The target is glycine cleavage system H protein: MSLPESFSYSEDHEWIDAIADSAAGATVKVGITSVATDRLGEVVFAELPQVGDSVEAGETCGEVESTKSVSDLYSPVTGTVTAVNDAVHDDYSIINNDPFGDGWLFEVEVESVGKLLTADEYAEANGV

The starting binder is a nanobody, numbered sequentially along its chain: QVQLQESGGGLVQAGGSLRLSCAASGSRHPMDEMGWYRQAPGKQRELVAVISSGGTNYADSVKGRFTISRDNAKNTVYLQMDSLRPEDTAVYYCNAIDAKKFLAEYWGQGTQVTVSS

Here is the predicted structure of the unmutated complex.
């Protein structure tokens, strides 16, 4: 699966479904990239922030567990969580099967963005 | 961005000793696993030693002669190489894995070790 060009990407392998410059004041979805899911393998658990939680760009806000490891989930943005993808808890394999679509993790009403890369920059940094 | 920087390579006579160091910079936490690999000319890169919370592992060819250790506060791994042989001549590469960053893998640029007879 190719990297959506309309998304922005963190060095911590999270994405938002918006261009970084237009994200402040918007509500965005957050997920992890196919680079992350390819390394993790089968996801078996995710601990996500709750609706109403504050998240801060570059700080831990949850975790993703696979058969291989437990990885920290960092927020790519600062803001307030407005939704969590309940379908993930019904079937964690959505994260593996559609990381940029149905595998989204939570939504944030964005105050500010962290350090984000374009799809081309992220692809170059990760050899994809 | 995580970067690995090796040091301590050089020229040594057979039977001698060297100590390699590799510091990981740009990480917010210690790496889950760190290790050393080596590549001699015309050969594939091979594992030398690895250290994690689960312990250490060594290639058979270096057991009893090489010792891997780490300093988590400095995010640094060391390789003490004793009783060096000409066949230990290779470029030695530092490797690190960050399980907390989706098993991200990092490599250093390598440091040359040359063991003369």
């Amino acid at each position: 699966m190719s990297l959506p060009e309309s998304f922005s990407y963190s060095e911590d392998h999270e994405w938002i479904d918006a261009i970084a410059d237009s994200a402040a004041g918007a509500t965005v979805k957050v997920g992890i990239t196919s680079v992350a899911t390819d390394r993790l393998g089968e996801v078996v658990f995710a601990e996500l922030p709750q609706v109403g939680d504050s998240v801060e760009a570059g700080e831990t806000c949850g975790e993703v567990e696979s058969t291989k490891s437990v990885s920290d989930l960092y927020s790519p943005v600062t803001g307030t969580v407005t939704a969590v993808n309940d379908a993930v808890h019904d079937d964690y394999s959505i994260i593996n099967n559609d990381p940029f679509g149905d595998g989204w993790l939570f939504e944030v009403e964005v105050e500010s963005v962290g350090k984000l890369l374009t799809a081309d920059e992220y692809a170059e940094a990760n050899g994809v | 961005q995580v970067q690995l920087q090796e040091s301590g390579g050089g020229l040594v006579q057979a039977g001698g000793s060297l100590r390699l160091s590799c510091a990981a910079s740009g990480s917010r936490h210690p790496m889950d696993e760190m290790g050393w690999y080596r590549q001699a000319p015309g050969k594939q890169r091979e594992l030398v030693a690895v250290i994690s919370s689960g312990g250490t592992n060594y290639a058979d060819s270096v057991k009893g002669r090489f010792t891997i250790s780490r300093d988590n506060a400095k995010n640094t791994v060391y390789l003490q190489m004793d009783s060096l042989r000409p066949e230990d001549t290779a470029v030695y590469y530092c490797n690190a894995i960050d399980a907390k960053k989706f098993l991200a893998e990092y490599w250093g640029q390598g440091t040359q070790v040359t063991v003369s007879s």

Every structure and outcome here is a computed view of the interface, not a laboratory result.

The first mutant, F102→A in the binder's CDR3, is predicted to bind more weakly than the starting sequence. F102 nestles among target H13, I32, A36, L40 and S71, and its backbone hydrogen-bonds to S71. With alanine there is no reliable pose, probably because a methyl group leaves this largely hydrophobic pocket empty.

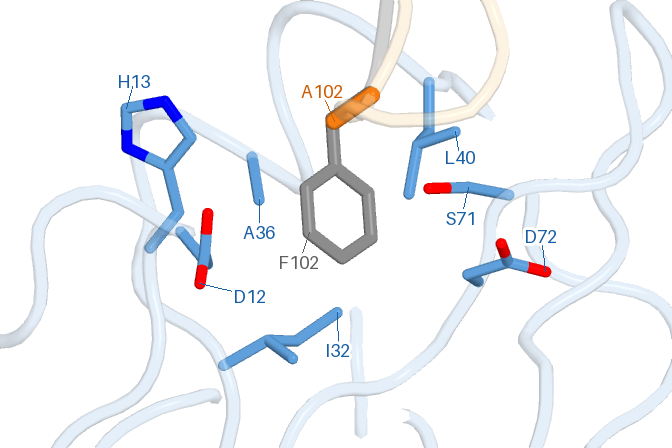
F102→A near target H13, I32, A36 and L40, with the old side chain gray, the new one orange and target residues blue. Dashes in these pictures mark polar contacts in a single prediction; the text follows the consensus of the predictions, so the two can differ.

Predicted binding after P30→I, in CDR1, remains comparable. The proline makes no consistent contact with the target, so there may be little to lose. The mutant's pose is uncertain, however, and the parent sequence, the best so far, stays unchanged.

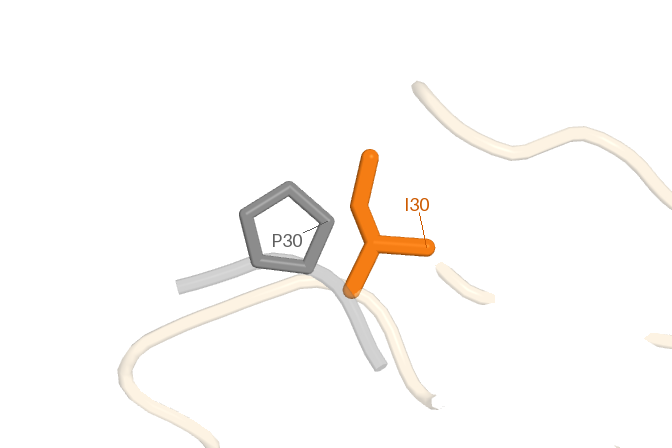
P30→I, with no target residue close enough to draw.

The computed effect of A104→L, in CDR3, is neutral. Alanine only grazes target R39, whereas leucine rests against H13 and R39, and binder L103 gains a backbone hydrogen bond to R39. These extra contacts bring no clear benefit, and the edit is not kept.

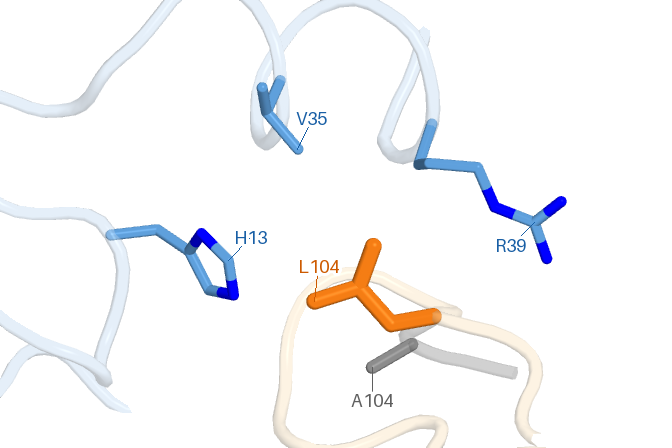
A104→L beside target H13, V35 and R39.

Applied to the parent sequence, L103→F disfavors predicted binding. This CDR3 leucine lies against target R39, K68 and S69, where the long arginine and lysine side chains offer hydrocarbon surface. The mutant cannot be placed with confidence, suggesting that a broad, rigid ring fits poorly here.

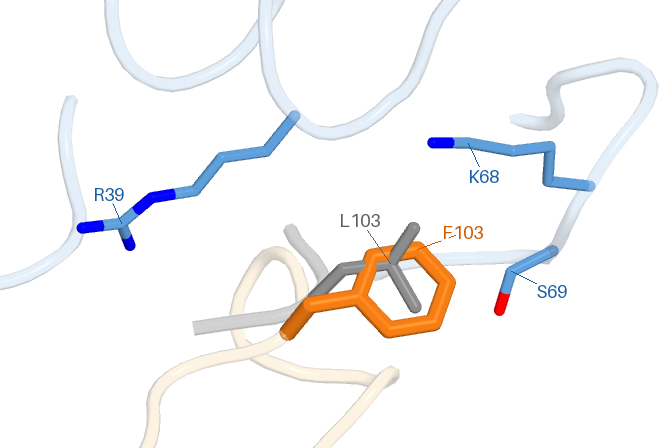
L103→F beside target R39, K68 and S69.

The CDR3 mutant A99→Y/K101→I/F102→H is expected to be a weaker binder than the parent sequence. There, the A99 backbone hydrogen-bonds to target S71, K101 forms a salt bridge with target D12, and F102 fills the pocket. No dependable pose emerges. A smaller, more polar ring in the pocket could be responsible, but the edits cannot be separated.

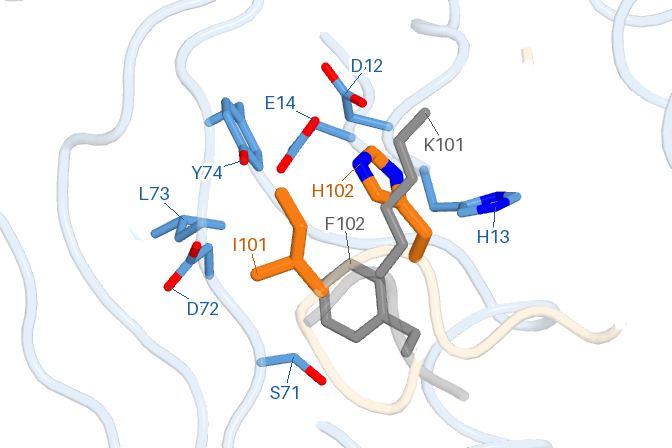
K101→I and F102→H overlaid on the parent sequence's pose, near target D12, H13, S71 and Y74.

Modelled binding deteriorates after L103→P. Leucine's contacts with target R39, K68 and S69 give way to an uncertain pose. Proline has less reach, lacks a backbone NH and restricts the loop, any of which could matter.

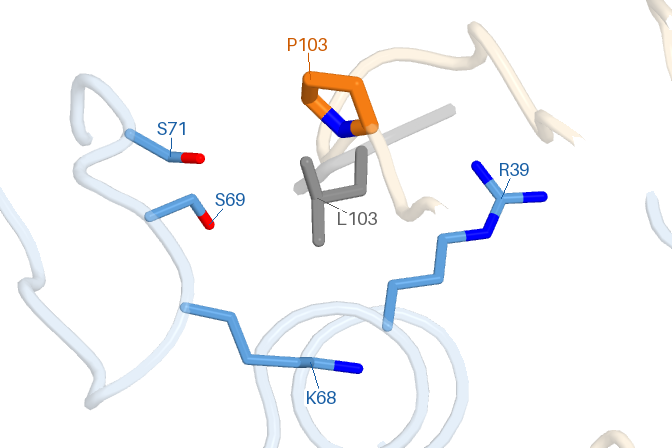
L103→P near target R39, K68, S69 and S71.

The predicted effect of L103→T is detrimental, again with no settled pose. Threonine is short, polar and branched near the backbone, so it may not cover the same target surface. Together with phenylalanine and proline, it suggests that this site needs leucine's particular size and shape.

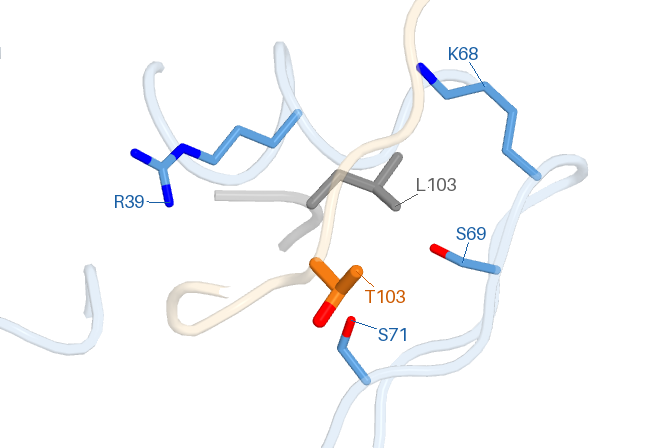
L103→T near target R39, K68, S69 and S71.

Applied to the parent sequence, K100→R favors predicted binding. This CDR3 lysine already touches target D72 and shares a backbone hydrogen bond with it. Arginine keeps both contacts and adds a salt bridge, plausibly because its broad guanidinium group meets the carboxylate more readily. The mutant becomes the parent sequence.

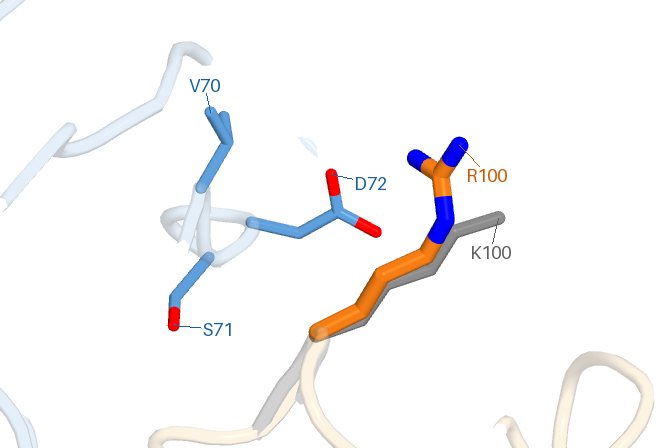
K100→R beside target V70, S71 and D72.

Built from this new parent sequence, F102→L is the weaker binder in the prediction, and its pose is unresolved. Leucine is hydrophobic, but apparently cannot replace the contacts a flat ring makes between target H13, I32, A36 and L40.

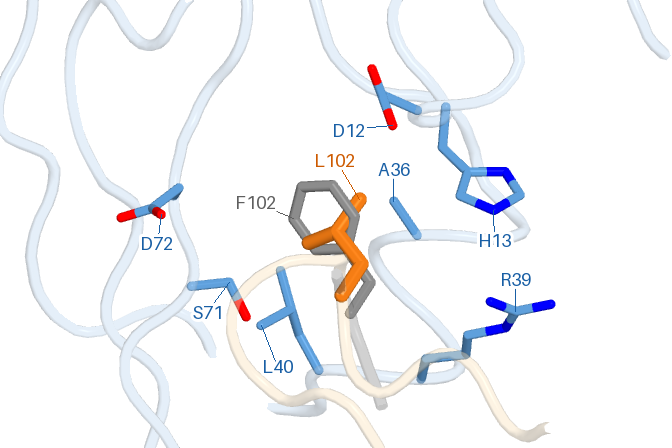
F102→L near target H13, A36, L40 and S71.

Computed binding after R100→T deteriorates, and no trustworthy pose is found. Threonine cannot form arginine's salt bridge with target D72. It could in principle keep the backbone hydrogen bond, so the lost length and charge are likely causes.

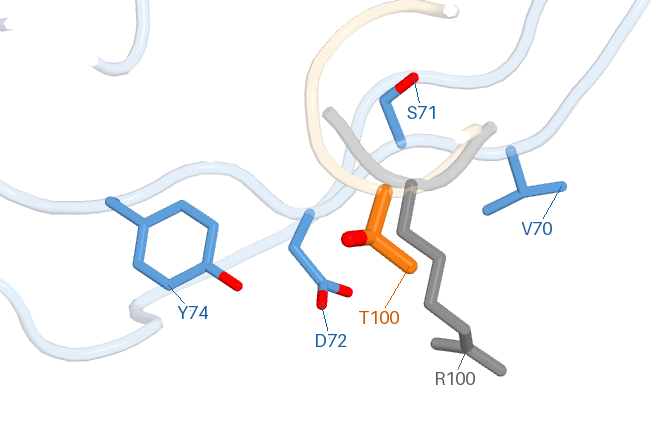
R100→T near target V70, S71, D72 and Y74.

The modelled effect of R28→F, in CDR1, is neutral. Arginine forms a salt bridge with target D12 and leans on Y74, while phenylalanine finds no lasting contact. Binder K101 shifts its packing from D12 to Y74, which may compensate. The salt bridge from R28 thus looks dispensable, though the parent sequence retains it.

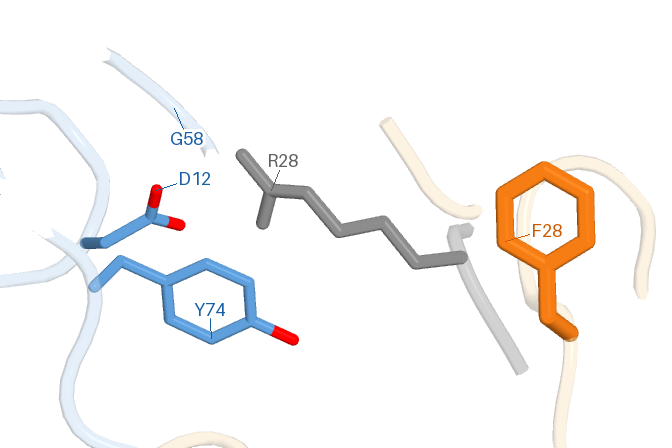
R28→F near target D12, G58 and Y74.

Applied to the parent sequence, A99→N/K101→L/A104→M favors predicted binding. N99 keeps the backbone hydrogen bond to target S71 and adds one to S69. L101 gives up lysine's salt bridge with target D12 but sits against D12, H13 and Y74. Where alanine brushed target R39, M104 reaches H13, V35 and R39.

Elsewhere, binder E105 gains a salt bridge with target R39, and the backbone of framework residue Q1 hydrogen-bonds to target E11. Broader nonpolar contact may outweigh the lost charge pair, but no single edit can be credited. All three are carried forward.

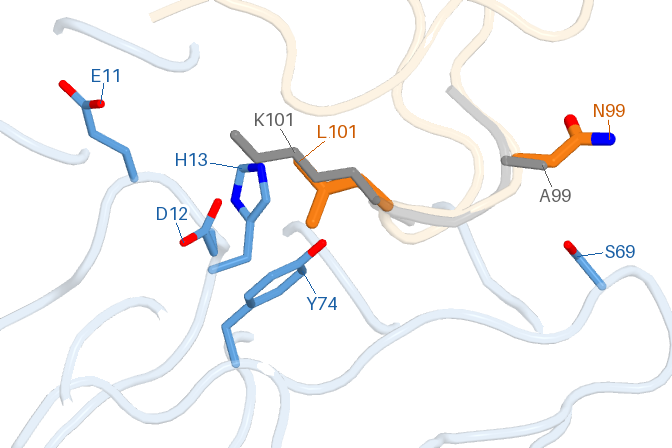
K101→L and A99→N near target E11, D12, H13, S69 and Y74.

The M104→Y mutant of this parent sequence is predicted to be a much weaker binder. Tyrosine still touches target H13 and R39 and gains a hydrogen bond to N126, but loses V35. The binder also loses the bonds from Q1 to target E11, N99 to S69 and E105 to R39. The bulky ring seems to disturb the surrounding interface, so one new hydrogen bond is a poor trade.

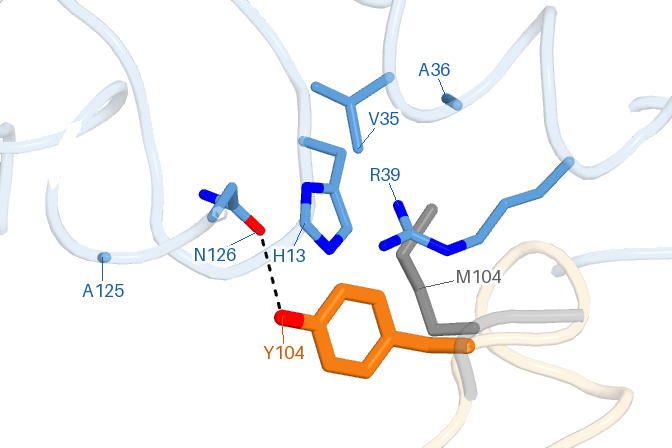
M104→Y near target H13, V35, R39 and N126.

Predicted binding after R28→S/N99→H/L103→W deteriorates sharply, leaving no credible pose. In the parent sequence, R28 engages target D12, G58 and Y74, N99 bonds to S69 and S71, and L103 meets R39, K68 and S69. Tryptophan is a reasonable suspect, since phenylalanine at 103 also fares poorly, but this mutant does not isolate it.

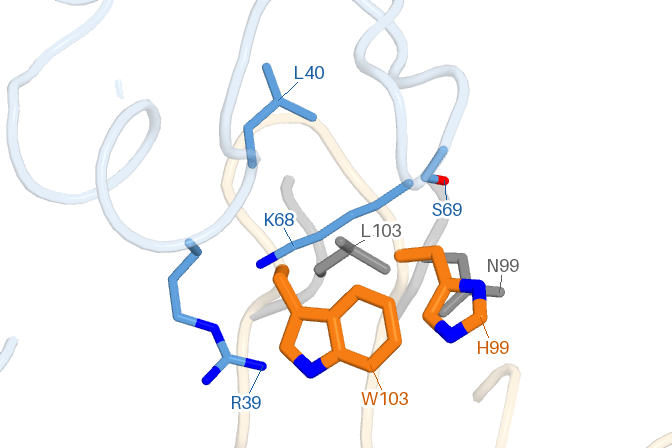
L103→W and N99→H overlaid on the parent sequence's pose, near target R39, L40, K68 and S69.

The computed effect of N99→V/F102→I/E105→P is strongly detrimental, and the binder's placement becomes unclear. These CDR3 edits remove the pocket's aromatic ring and the charge that pairs with target R39, and alter the residue bonded to S69 and S71. Each could contribute.

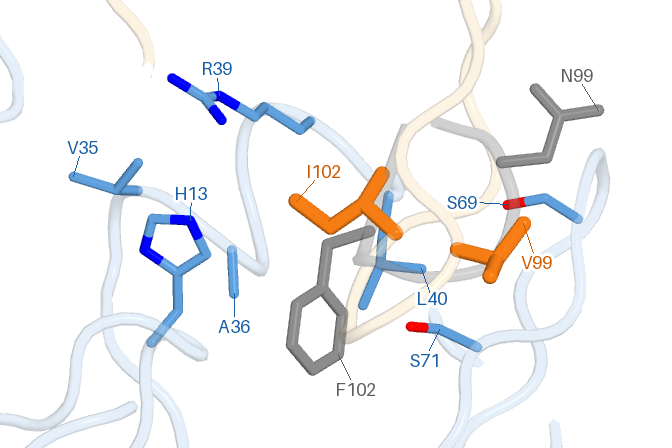
F102→I and N99→V near target H13, A36, L40, S69 and S71.

Applied to the parent sequence, F102→Y favors modelled binding. Tyrosine preserves phenylalanine's pocket contacts and its backbone bond to target S71. It also reaches target V64 and hydrogen-bonds to E14 and the backbone of D72. The pocket evidently offers polar partners that a hydroxyl can use without sacrificing the ring's fit. This mutant becomes the parent sequence.

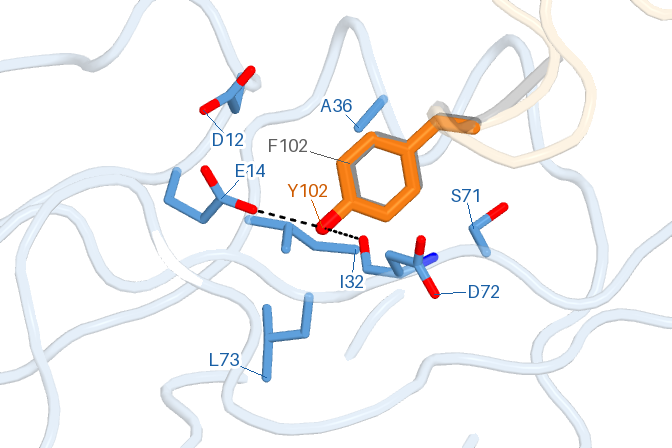
F102→Y among target E14, I32, A36, S71 and D72.

Built from that parent sequence, Y102→I is expected to bind far more weakly, and it has no convincing pose. Isoleucine offers neither the ring that fills the pocket nor the hydroxyl available to target E14 and D72. As with leucine, hydrophobicity alone appears insufficient.

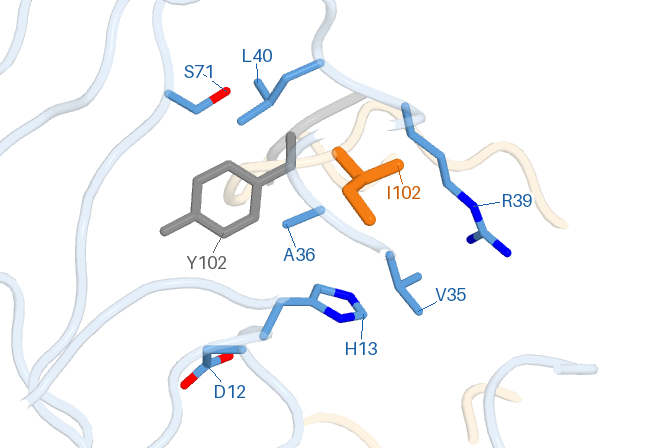
Y102→I near target H13, A36, L40 and S71.

The best design overall carries A99→N/K100→R/K101→L/F102→Y/A104→M: QVQLQESGGGLVQAGGSLRLSCAASGSRHPMDEMGWYRQAPGKQRELVAVISSGGTNYADSVKGRFTISRDNAKNTVYLQMDSLRPEDTAVYYCNAIDNRLYLMEYWGQGTQVTVSS

It is predicted to bind far better than the starting nanobody, although confidence in its interface is only moderate.

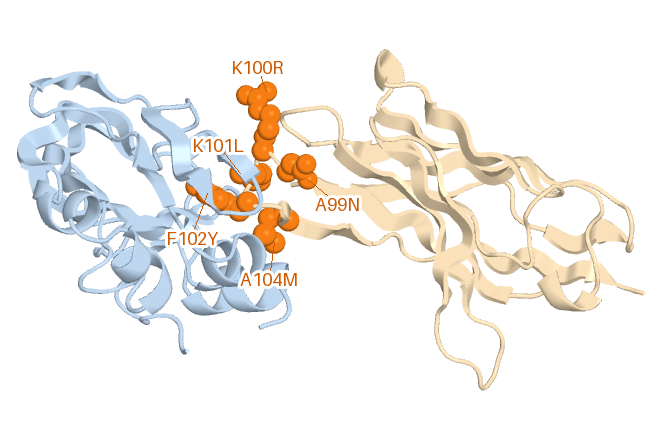
The final complex, with the target pale blue, the binder pale orange and side chains that differ from the start as orange spheres.

The predictions favor a binder whose CDR3 carries the interface, with backbone hydrogen bonds from positions 99, 100 and 102 to the target strand at S71 and D72. They favor a large aromatic at 102, best of those tried a tyrosine, to fill the pocket of target H13, I32, A36 and L40 and bond to E14. Position 100 does best with arginine facing target D72, and 103 with leucine against R39, K68 and S69.

Binder N99, L101 and M104 are supported as a set, with the latter two laying flexible nonpolar side chains against target H13 and its surroundings, while binder E105 pairs with target R39. In CDR1, R28 and H29 contact the target around D12, D72 and Y74, though position 28 tolerates phenylalanine. The predictions disfavor small or aliphatic residues at 102, threonine at 100, phenylalanine, proline or threonine at 103, and tyrosine at 104.